Student: The target is a zinc-binding protein from unclassified Bacillota, possibly just one domain of it. Its sequence is MANISIVCKGCGETFLFTDNEQAFYKEKGLLNQPERCTTCRKAARGQRSDRRDSDRNQREMFPAVCDGCGKETMVPFRPTTGKPVYCRDCFKPNYNR

The starting minibinder is SLRADIANYKNFARSAREILEEIKGDPDVKEYALQLAFWLEYLAEEFEEDLNEDIDEMAVEEIMSRDAQLESIASSLEAYLQALINAQ

Predicted structure:
């Protein structure tokens, strides 16, 4: 696949929709090409993320102290006394990507 | 499709927890596998919610990275389950 040039609807600059990104969209059945460049998407996304963290309670969350980093965190399971708990950032200590 | 893959991750996580609750094995391995299953379901739900509300505002790199994250967790969970099953 060749890279596709797209005019960003947010800033008007041209950006590339690369062959790797196109392959991912095709594999995953995402039919709509991106319409805004990464910079514009991240700017809008960052603002929305701040509001969303305060009201995401679809799943019961439990306070815990992470045994990987030592920070207080919230986990989507009830901690078991005497067993290590790993937070969102640490629960993959065995993962090598 | 991406949404079908996310639904499959959620279903796998739920099935894995059911298996882990009844399967015998090293309690530390079972506990960690349970945590993987809970995180897999939670992160898959979070990704789905974000896609439903913000897909046009998510960077392509974020979408690709979060998909890879779910796949990695699912692969690890499958490996732990297989090891526990093989030890029966």
């Amino acid at each position: 696949m060749a890279n596709i040039s797209i005019v960003c609807k947010g800033c008007g600059e041209t950006f590339l929709f690369t062959d790797n990104e196109q392959a991912f969209y095709k594999e995953k059945g995402l039919l709509n090409q991106p319409e805004r460049c990464t910079t514009c998407r991240k700017a809008a996304r960052g603002q929305r993320s701040d509001r969303r963290d305060s009201d995401r309670n679809q799943r019961e969350m439990f306070p815990a102290v992470c045994d990987g980093c030592g920070k207080e965190t919230m986990v989507p399971f009830r901690p078991t006394t005497g067993k290590p708990v790993y937070c969102r950032d640490c629960f993959k200590p065995n993962y090598n990507r | 499709s991406l949404r079908a893959d996310i639904a499959n991750y959620k279903n796998f996580a739920r099935s894995a927890r059911e298996i882990l609750e009844e399967i015998k094995g090293d309690p530390d391995v079972k506990e960690y596998a349970l945590q993987l299953a809970f995180w897999l379901e939670y992160l898959a739900e979070e990704f789905e919610e974000d896609l439903n509300e913000d897909i046009d505002e998510m960077a392509v790199e974020e979408i690709m990275s979060r998909d890879a994250q779910l796949e990695s967790i699912a692969s690890s969970l499958e490996a732990y389950l297989q090891a526990l099953i093989n030890a029966q």

What is the site like?

Tutor: It combines arginine-rich stretches with hydrophobic patches around target Phe24, Phe77 and Phe91. The binder meets it mainly through its second and third helices. All structures and outcomes here are computed, not measured.

Student: The first design changes the binder's aspartate 5 to asparagine, glutamate 45 to glutamine and aspartate 50 to methionine. How does it fare?

Tutor: It ranks lower than the start, which remains the running best. These acids lose their salt bridges to target Lys28, Arg59, Arg45 and Arg56, suggesting that this basic surface favors negative partners.

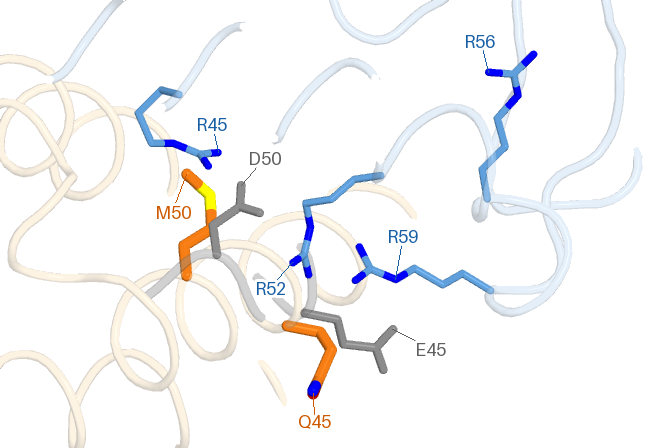
Aspartate 50 to methionine and glutamate 45 to glutamine, with old side chains gray, new ones orange, and target Arg45, Arg56 and Arg59 blue. Dashes in these pictures mark polar contacts in a single prediction; only those that persist from model to model count as bonds in the text.

Student: What about arginine 17 to glycine with leucine 43 to lysine?

Tutor: The pair is predicted to diminish binding. Gly17 removes a like charge near target Arg59, but Lys43 introduces one near target Arg88 and gives up leucine's packing on Phe91, a plausible cost.

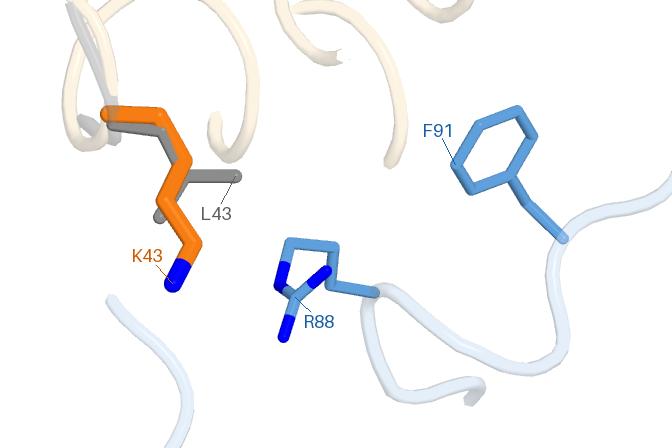
Leucine 43 to lysine, near target Arg88 and Phe91.

Student: And glutamate 57 to isoleucine?

Tutor: That ranks higher and becomes the running best. Isoleucine loses the salt bridge to target Arg48 but keeps packing on Ala44 and Arg48, and adds Arg45. Arginine's carbon stem can accommodate a nonpolar neighbor, though the contacts do not establish why this trade pays.

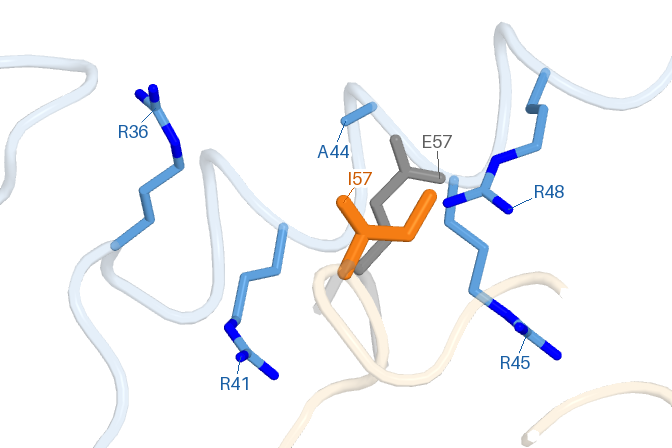
Glutamate 57 to isoleucine, beside target Ala44, Arg45 and Arg48.

Student: Next come glutamate 31 to asparagine, aspartate 54 to glutamate and valine 60 to methionine.

Tutor: Together they are predicted to boost binding, and all carry forward. Asn31 adds a hydrogen bond to the backbone of target Pro84. Glu54 keeps a salt bridge to target Arg45, losing those to Arg48 and Arg52. Met60 trades target Tyr25 and Pro34 for Phe24 while retaining Glu21. No single mutation can take the credit.

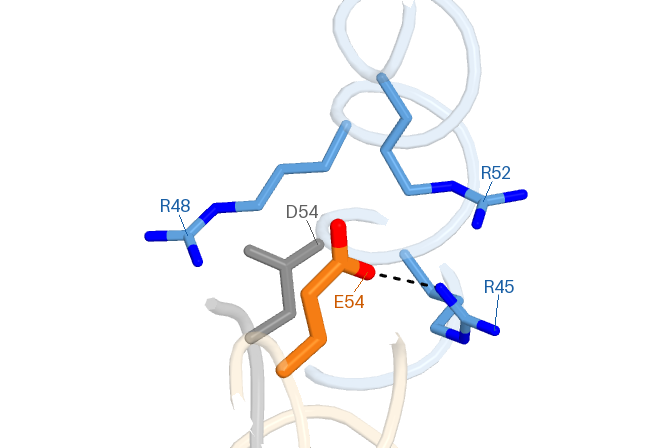
Aspartate 54 to glutamate, with target Arg45, Arg48 and Arg52.

Student: Valine 29 to alanine, tyrosine 32 to methionine and glutamate 49 to arginine?

Tutor: The set is predicted to be neutral and is not kept. Position 29 has no steady contact either way. Met32 still packs on target Tyr86 but loses a hydrogen bond to Phe91's backbone, while Arg49 gains one to the backbone of target Arg56.

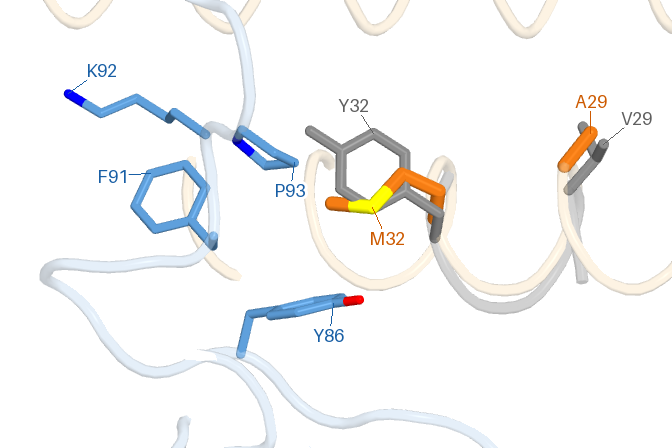
Tyrosine 32 to methionine and valine 29 to alanine, with target Tyr86 and Phe91.

Student: How about phenylalanine 38 to tyrosine, glutamate 49 to arginine and alanine 59 to glycine?

Tutor: This design ranks higher, making it the running best. Tyr38 preserves the packing on target Pro76 and Phe77, Arg49 sits near the like-charged target Arg56, and Gly59, in a loop, only grazes the target. Those contacts hardly explain the gain, although binder Asp56 picks up a salt bridge to target Arg36.

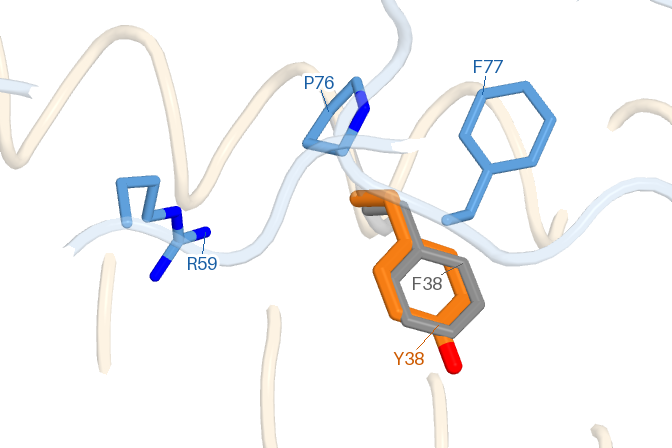
Phenylalanine 38 to tyrosine, beside target Pro76 and Phe77.

Student: Now tyrosine 42 to isoleucine, glutamate 54 to aspartate and isoleucine 57 to glutamate.

Tutor: It ranks far lower, and the binder shifts position. Ile42 loses the ring's packing on target Arg59, Met61 and Pro76. Positions 54 and 57, previously against target Arg48, Arg36 and Ala44, now make only glancing contacts.

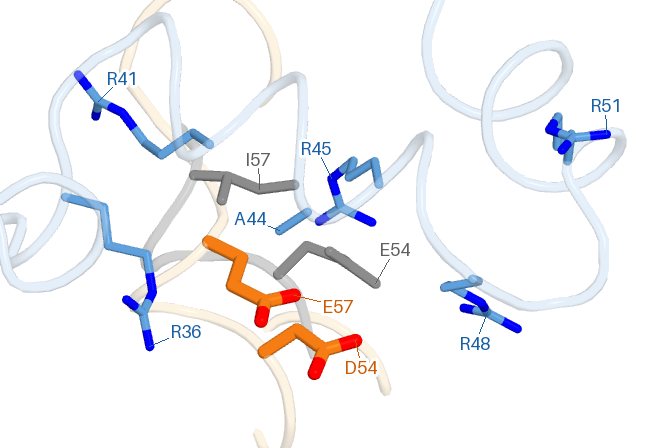
Isoleucine 57 to glutamate and glutamate 54 to aspartate, with target Arg36, Ala44 and Arg48.

Student: What happens with glutamate 53 to aspartate, isoleucine 55 to arginine and glutamate 61 to glutamine?

Tutor: They are predicted to be strongly deleterious. The binder's Asp53 lies near the target's own Asp53, a likely repulsion, and Arg55 loses isoleucine's packing on target Asn32. Position 61 has little contact to lose.

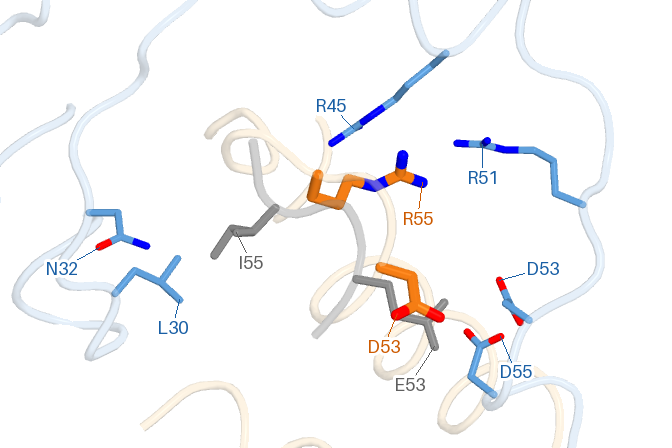
Glutamate 53 to aspartate and isoleucine 55 to arginine, with target Asn32 and Asp53.

Student: Suppose we take just tyrosine 42 to isoleucine and isoleucine 57 to glutamate.

Tutor: That also ranks far lower, with a shifted pose, so the drop does not require Asp54. Glu57 forms salt bridges with target Arg36 and Arg48, while Ile42 again has no steady contact. Suspicion falls on losing tyrosine's long, flat ring.

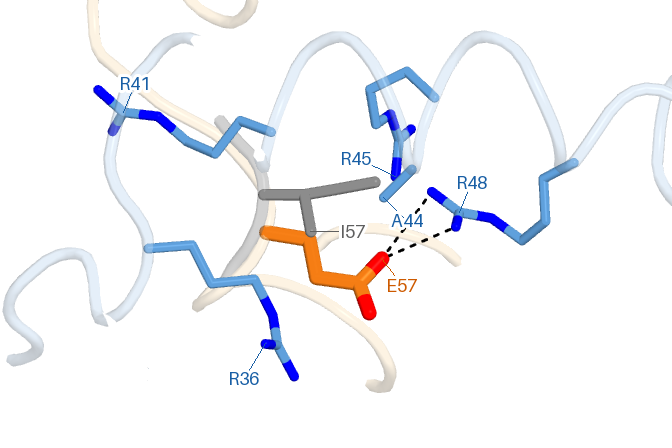
Isoleucine 57 to glutamate, with target Arg36 and Arg48.

Student: And tyrosine 32 to methionine alone?

Tutor: Its rank is about unchanged, so tyrosine stays. Methionine keeps target Tyr86 and packs on Pro93 in place of Phe91. The lost backbone hydrogen bond seems dispensable.

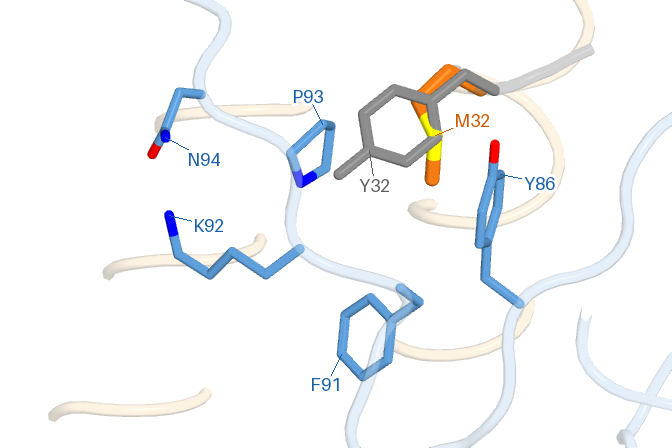
Tyrosine 32 to methionine, among target Tyr86, Phe91 and Pro93.

Student: Isoleucine 63 to alanine, in the third helix?

Tutor: This single mutation is predicted to diminish binding greatly. Alanine still touches target Phe24, but offers much less nonpolar surface. Binder Leu2 also loses its backbone hydrogen bond to target Lys28 and its packing on Leu30, so isoleucine's bulk probably supports this whole corner.

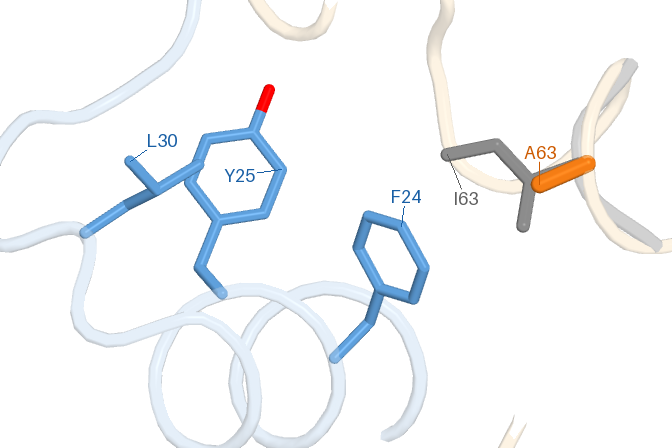
Isoleucine 63 to alanine, near target Phe24, Tyr25 and Leu30.

Student: Then glutamate 54 to glycine, aspartate 56 to glycine and glutamate 61 to aspartate?

Tutor: The result ranks lower. Gly54 gives up packing on target Arg48. Gly56 gains a backbone hydrogen bond with target Glu35 but loses the salt bridge to Arg36, and position 61 still only brushes target Thr38. Two glycines may also loosen the helix end.

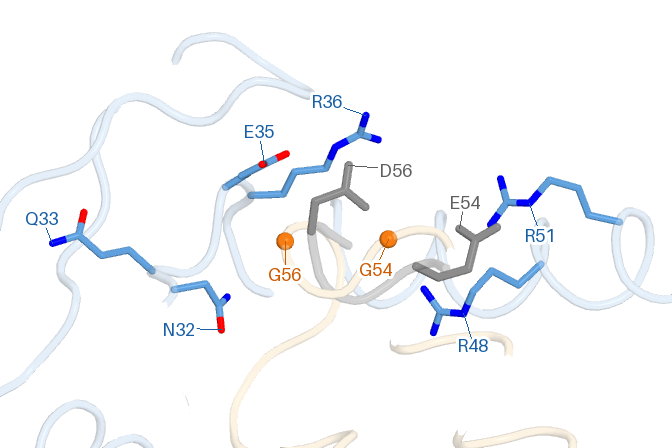
Aspartate 56 to glycine and glutamate 54 to glycine, with target Glu35, Arg36 and Arg48.

Student: What of glutamate 41 to lysine with leucine 43 to tyrosine?

Tutor: That combination is predicted to be deleterious. Lys41 loses a faint contact with target Arg59. Tyr43 leaves target Phe91 to hydrogen-bond with Arg88, whose salt bridge to binder Glu46 disappears. As with lysine, a polar group at 43 may suit this spot less than leucine.

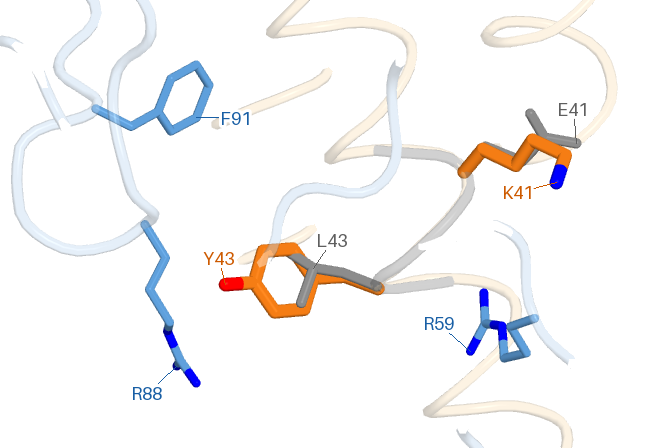
Leucine 43 to tyrosine and glutamate 41 to lysine, with target Arg59, Arg88 and Phe91.

Student: Tyrosine 32 to methionine, isoleucine 73 to leucine and serine 76 to glutamine?

Tutor: These are predicted to be neutral, leaving the running best as it is. Met32 and Leu73 both preserve packing on target Phe91, and position 76 remains peripheral. Similar nonpolar coverage may be enough here.

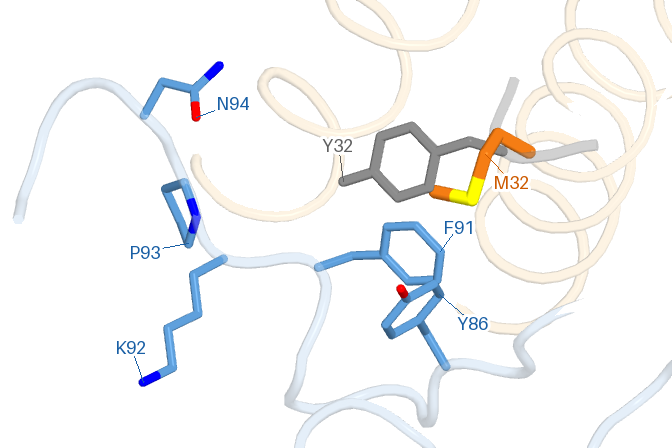
Tyrosine 32 to methionine, beside target Tyr86 and Phe91.

Student: How do asparagine 31 to lysine and aspartate 50 to alanine do?

Tutor: They rank lower. Lys31 still packs on target Lys83 but loses the hydrogen bond to Pro84's backbone, and Ala50 forfeits a salt bridge to target Arg52. Both make the binder more positive, which probably suits this surface poorly.

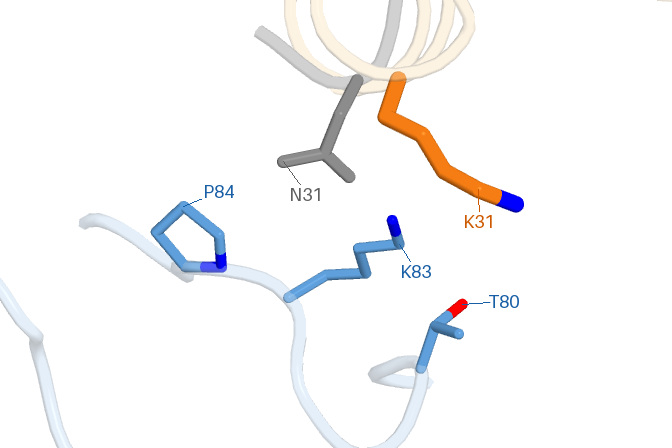
Asparagine 31 to lysine, near target Lys83 and Pro84.

Student: Consider aspartate 56 to asparagine, isoleucine 57 to valine and methionine 60 to lysine.

Tutor: A large loss of binding is predicted. Asn56 swaps the salt bridge with target Arg36 for hydrogen bonds to Asn32 and Glu35, and Val57 moves from Arg36 to Arg45, keeping Ala44. Lys60 loses target Glu21 and places a charge by hydrophobic Phe24. Any of these could contribute.

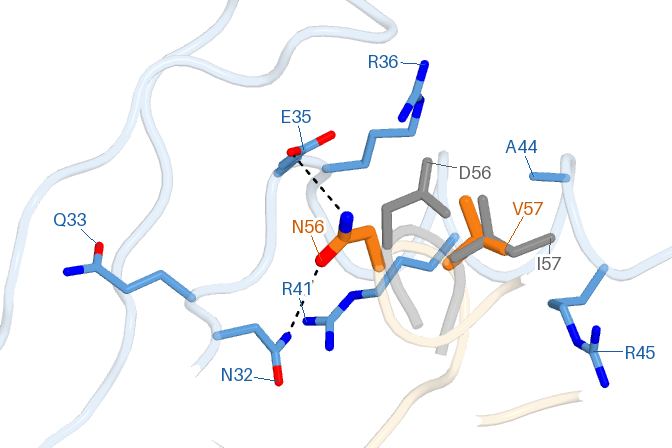
Aspartate 56 to asparagine and isoleucine 57 to valine, with target Asn32, Glu35, Arg36 and Ala44.

Student: And alanine 13 to glycine with isoleucine 57 to glutamate?

Tutor: The pair is predicted to be beneficial and becomes the running best. Position 13 has no steady contact before or after. Glu57 leaves target Ala44 and forms a salt bridge with Arg36, which binder Asp56 relinquishes. In the starting design it pairs with target Arg48 instead, so its value may depend on its surroundings. This also points to Ile42 as the liability in the two shifted designs.

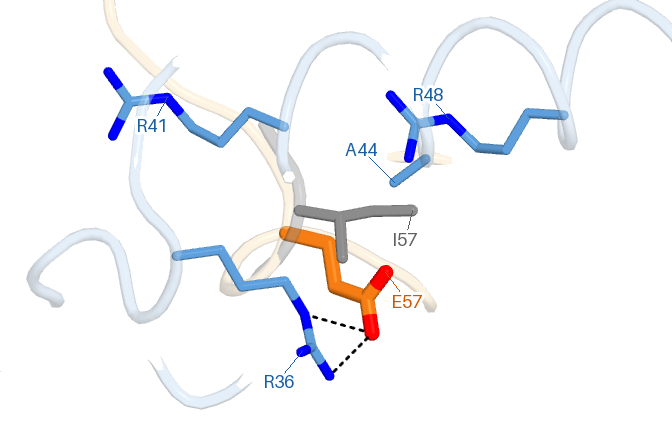
Isoleucine 57 to glutamate, with target Arg36, Ala44 and Arg48.

Student: What about leucine 2 to glutamine, isoleucine 55 to asparagine and methionine 60 to asparagine?

Tutor: That design ranks far lower. All three positions lose steady contact: 2 with target Lys28 and Leu30, 55 with Asn32, and 60 with Glu21 and Phe24. Polar amides apparently cannot replace this nonpolar packing.

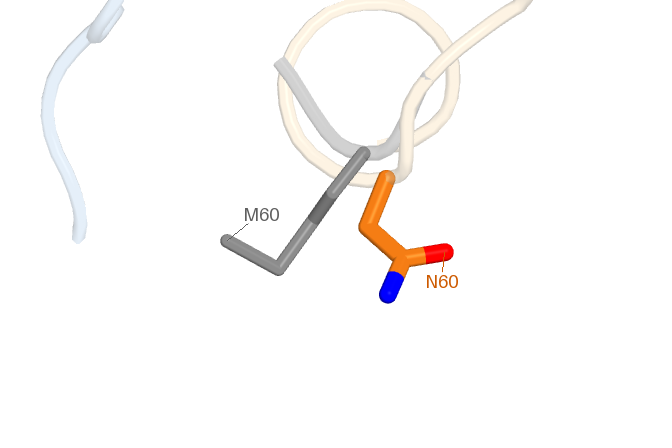
Methionine 60 to asparagine, with the old binder laid onto the new pose and no target residue close enough to draw.

Student: Which design is best overall?

Tutor: The one that adds Gly13 and restores Glu57, while retaining Asn31, Tyr38, Arg49, Glu54, Gly59 and Met60. It ranks far higher than the start, with a confidently predicted interface. Its sequence is SLRADIANYKNFGRSAREILEEIKGDPDVKNYALQLAYWLEYLAEEFERDLNEEIDEMGMEEIMSRDAQLESIASSLEAYLQALINAQ

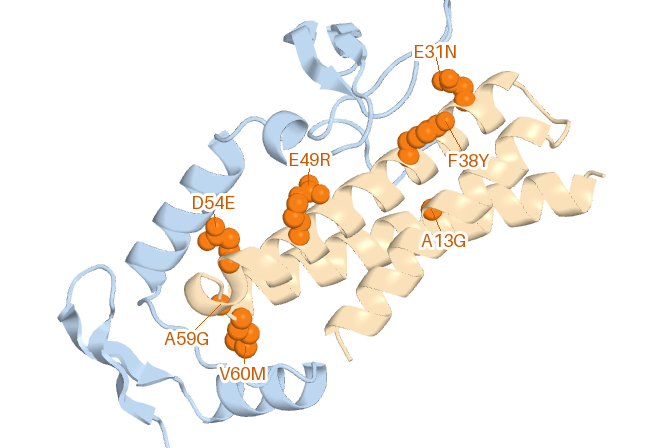
The final complex, with the target pale blue, the binder pale orange and side chains that differ from the start as orange spheres.

Student: So what does this target want from a binder?

Tutor: The predictions favor aromatics at binder positions 38, 39 and 42, around target Pro76, with leucine at 43 against Phe91. Trp39 makes broad contacts and Gln35 hydrogen-bonds to the target backbone, though neither is tested by mutation. Asn31 adds another backbone bond, and position 32 accepts tyrosine or methionine.

They also favor sizable nonpolar side chains at binder positions 2, 55, 60 and 63, covering target Phe24, Leu30 and Asn32, with the clearest evidence for Ile63. Acids at 45, 46 and 50 complement the target's arginines, while 57 takes glutamate or isoleucine depending on context. The changes to avoid are shrinking 63, removing the ring at 42, putting polar groups at the nonpolar contacts, and stripping away acids that face this basic surface.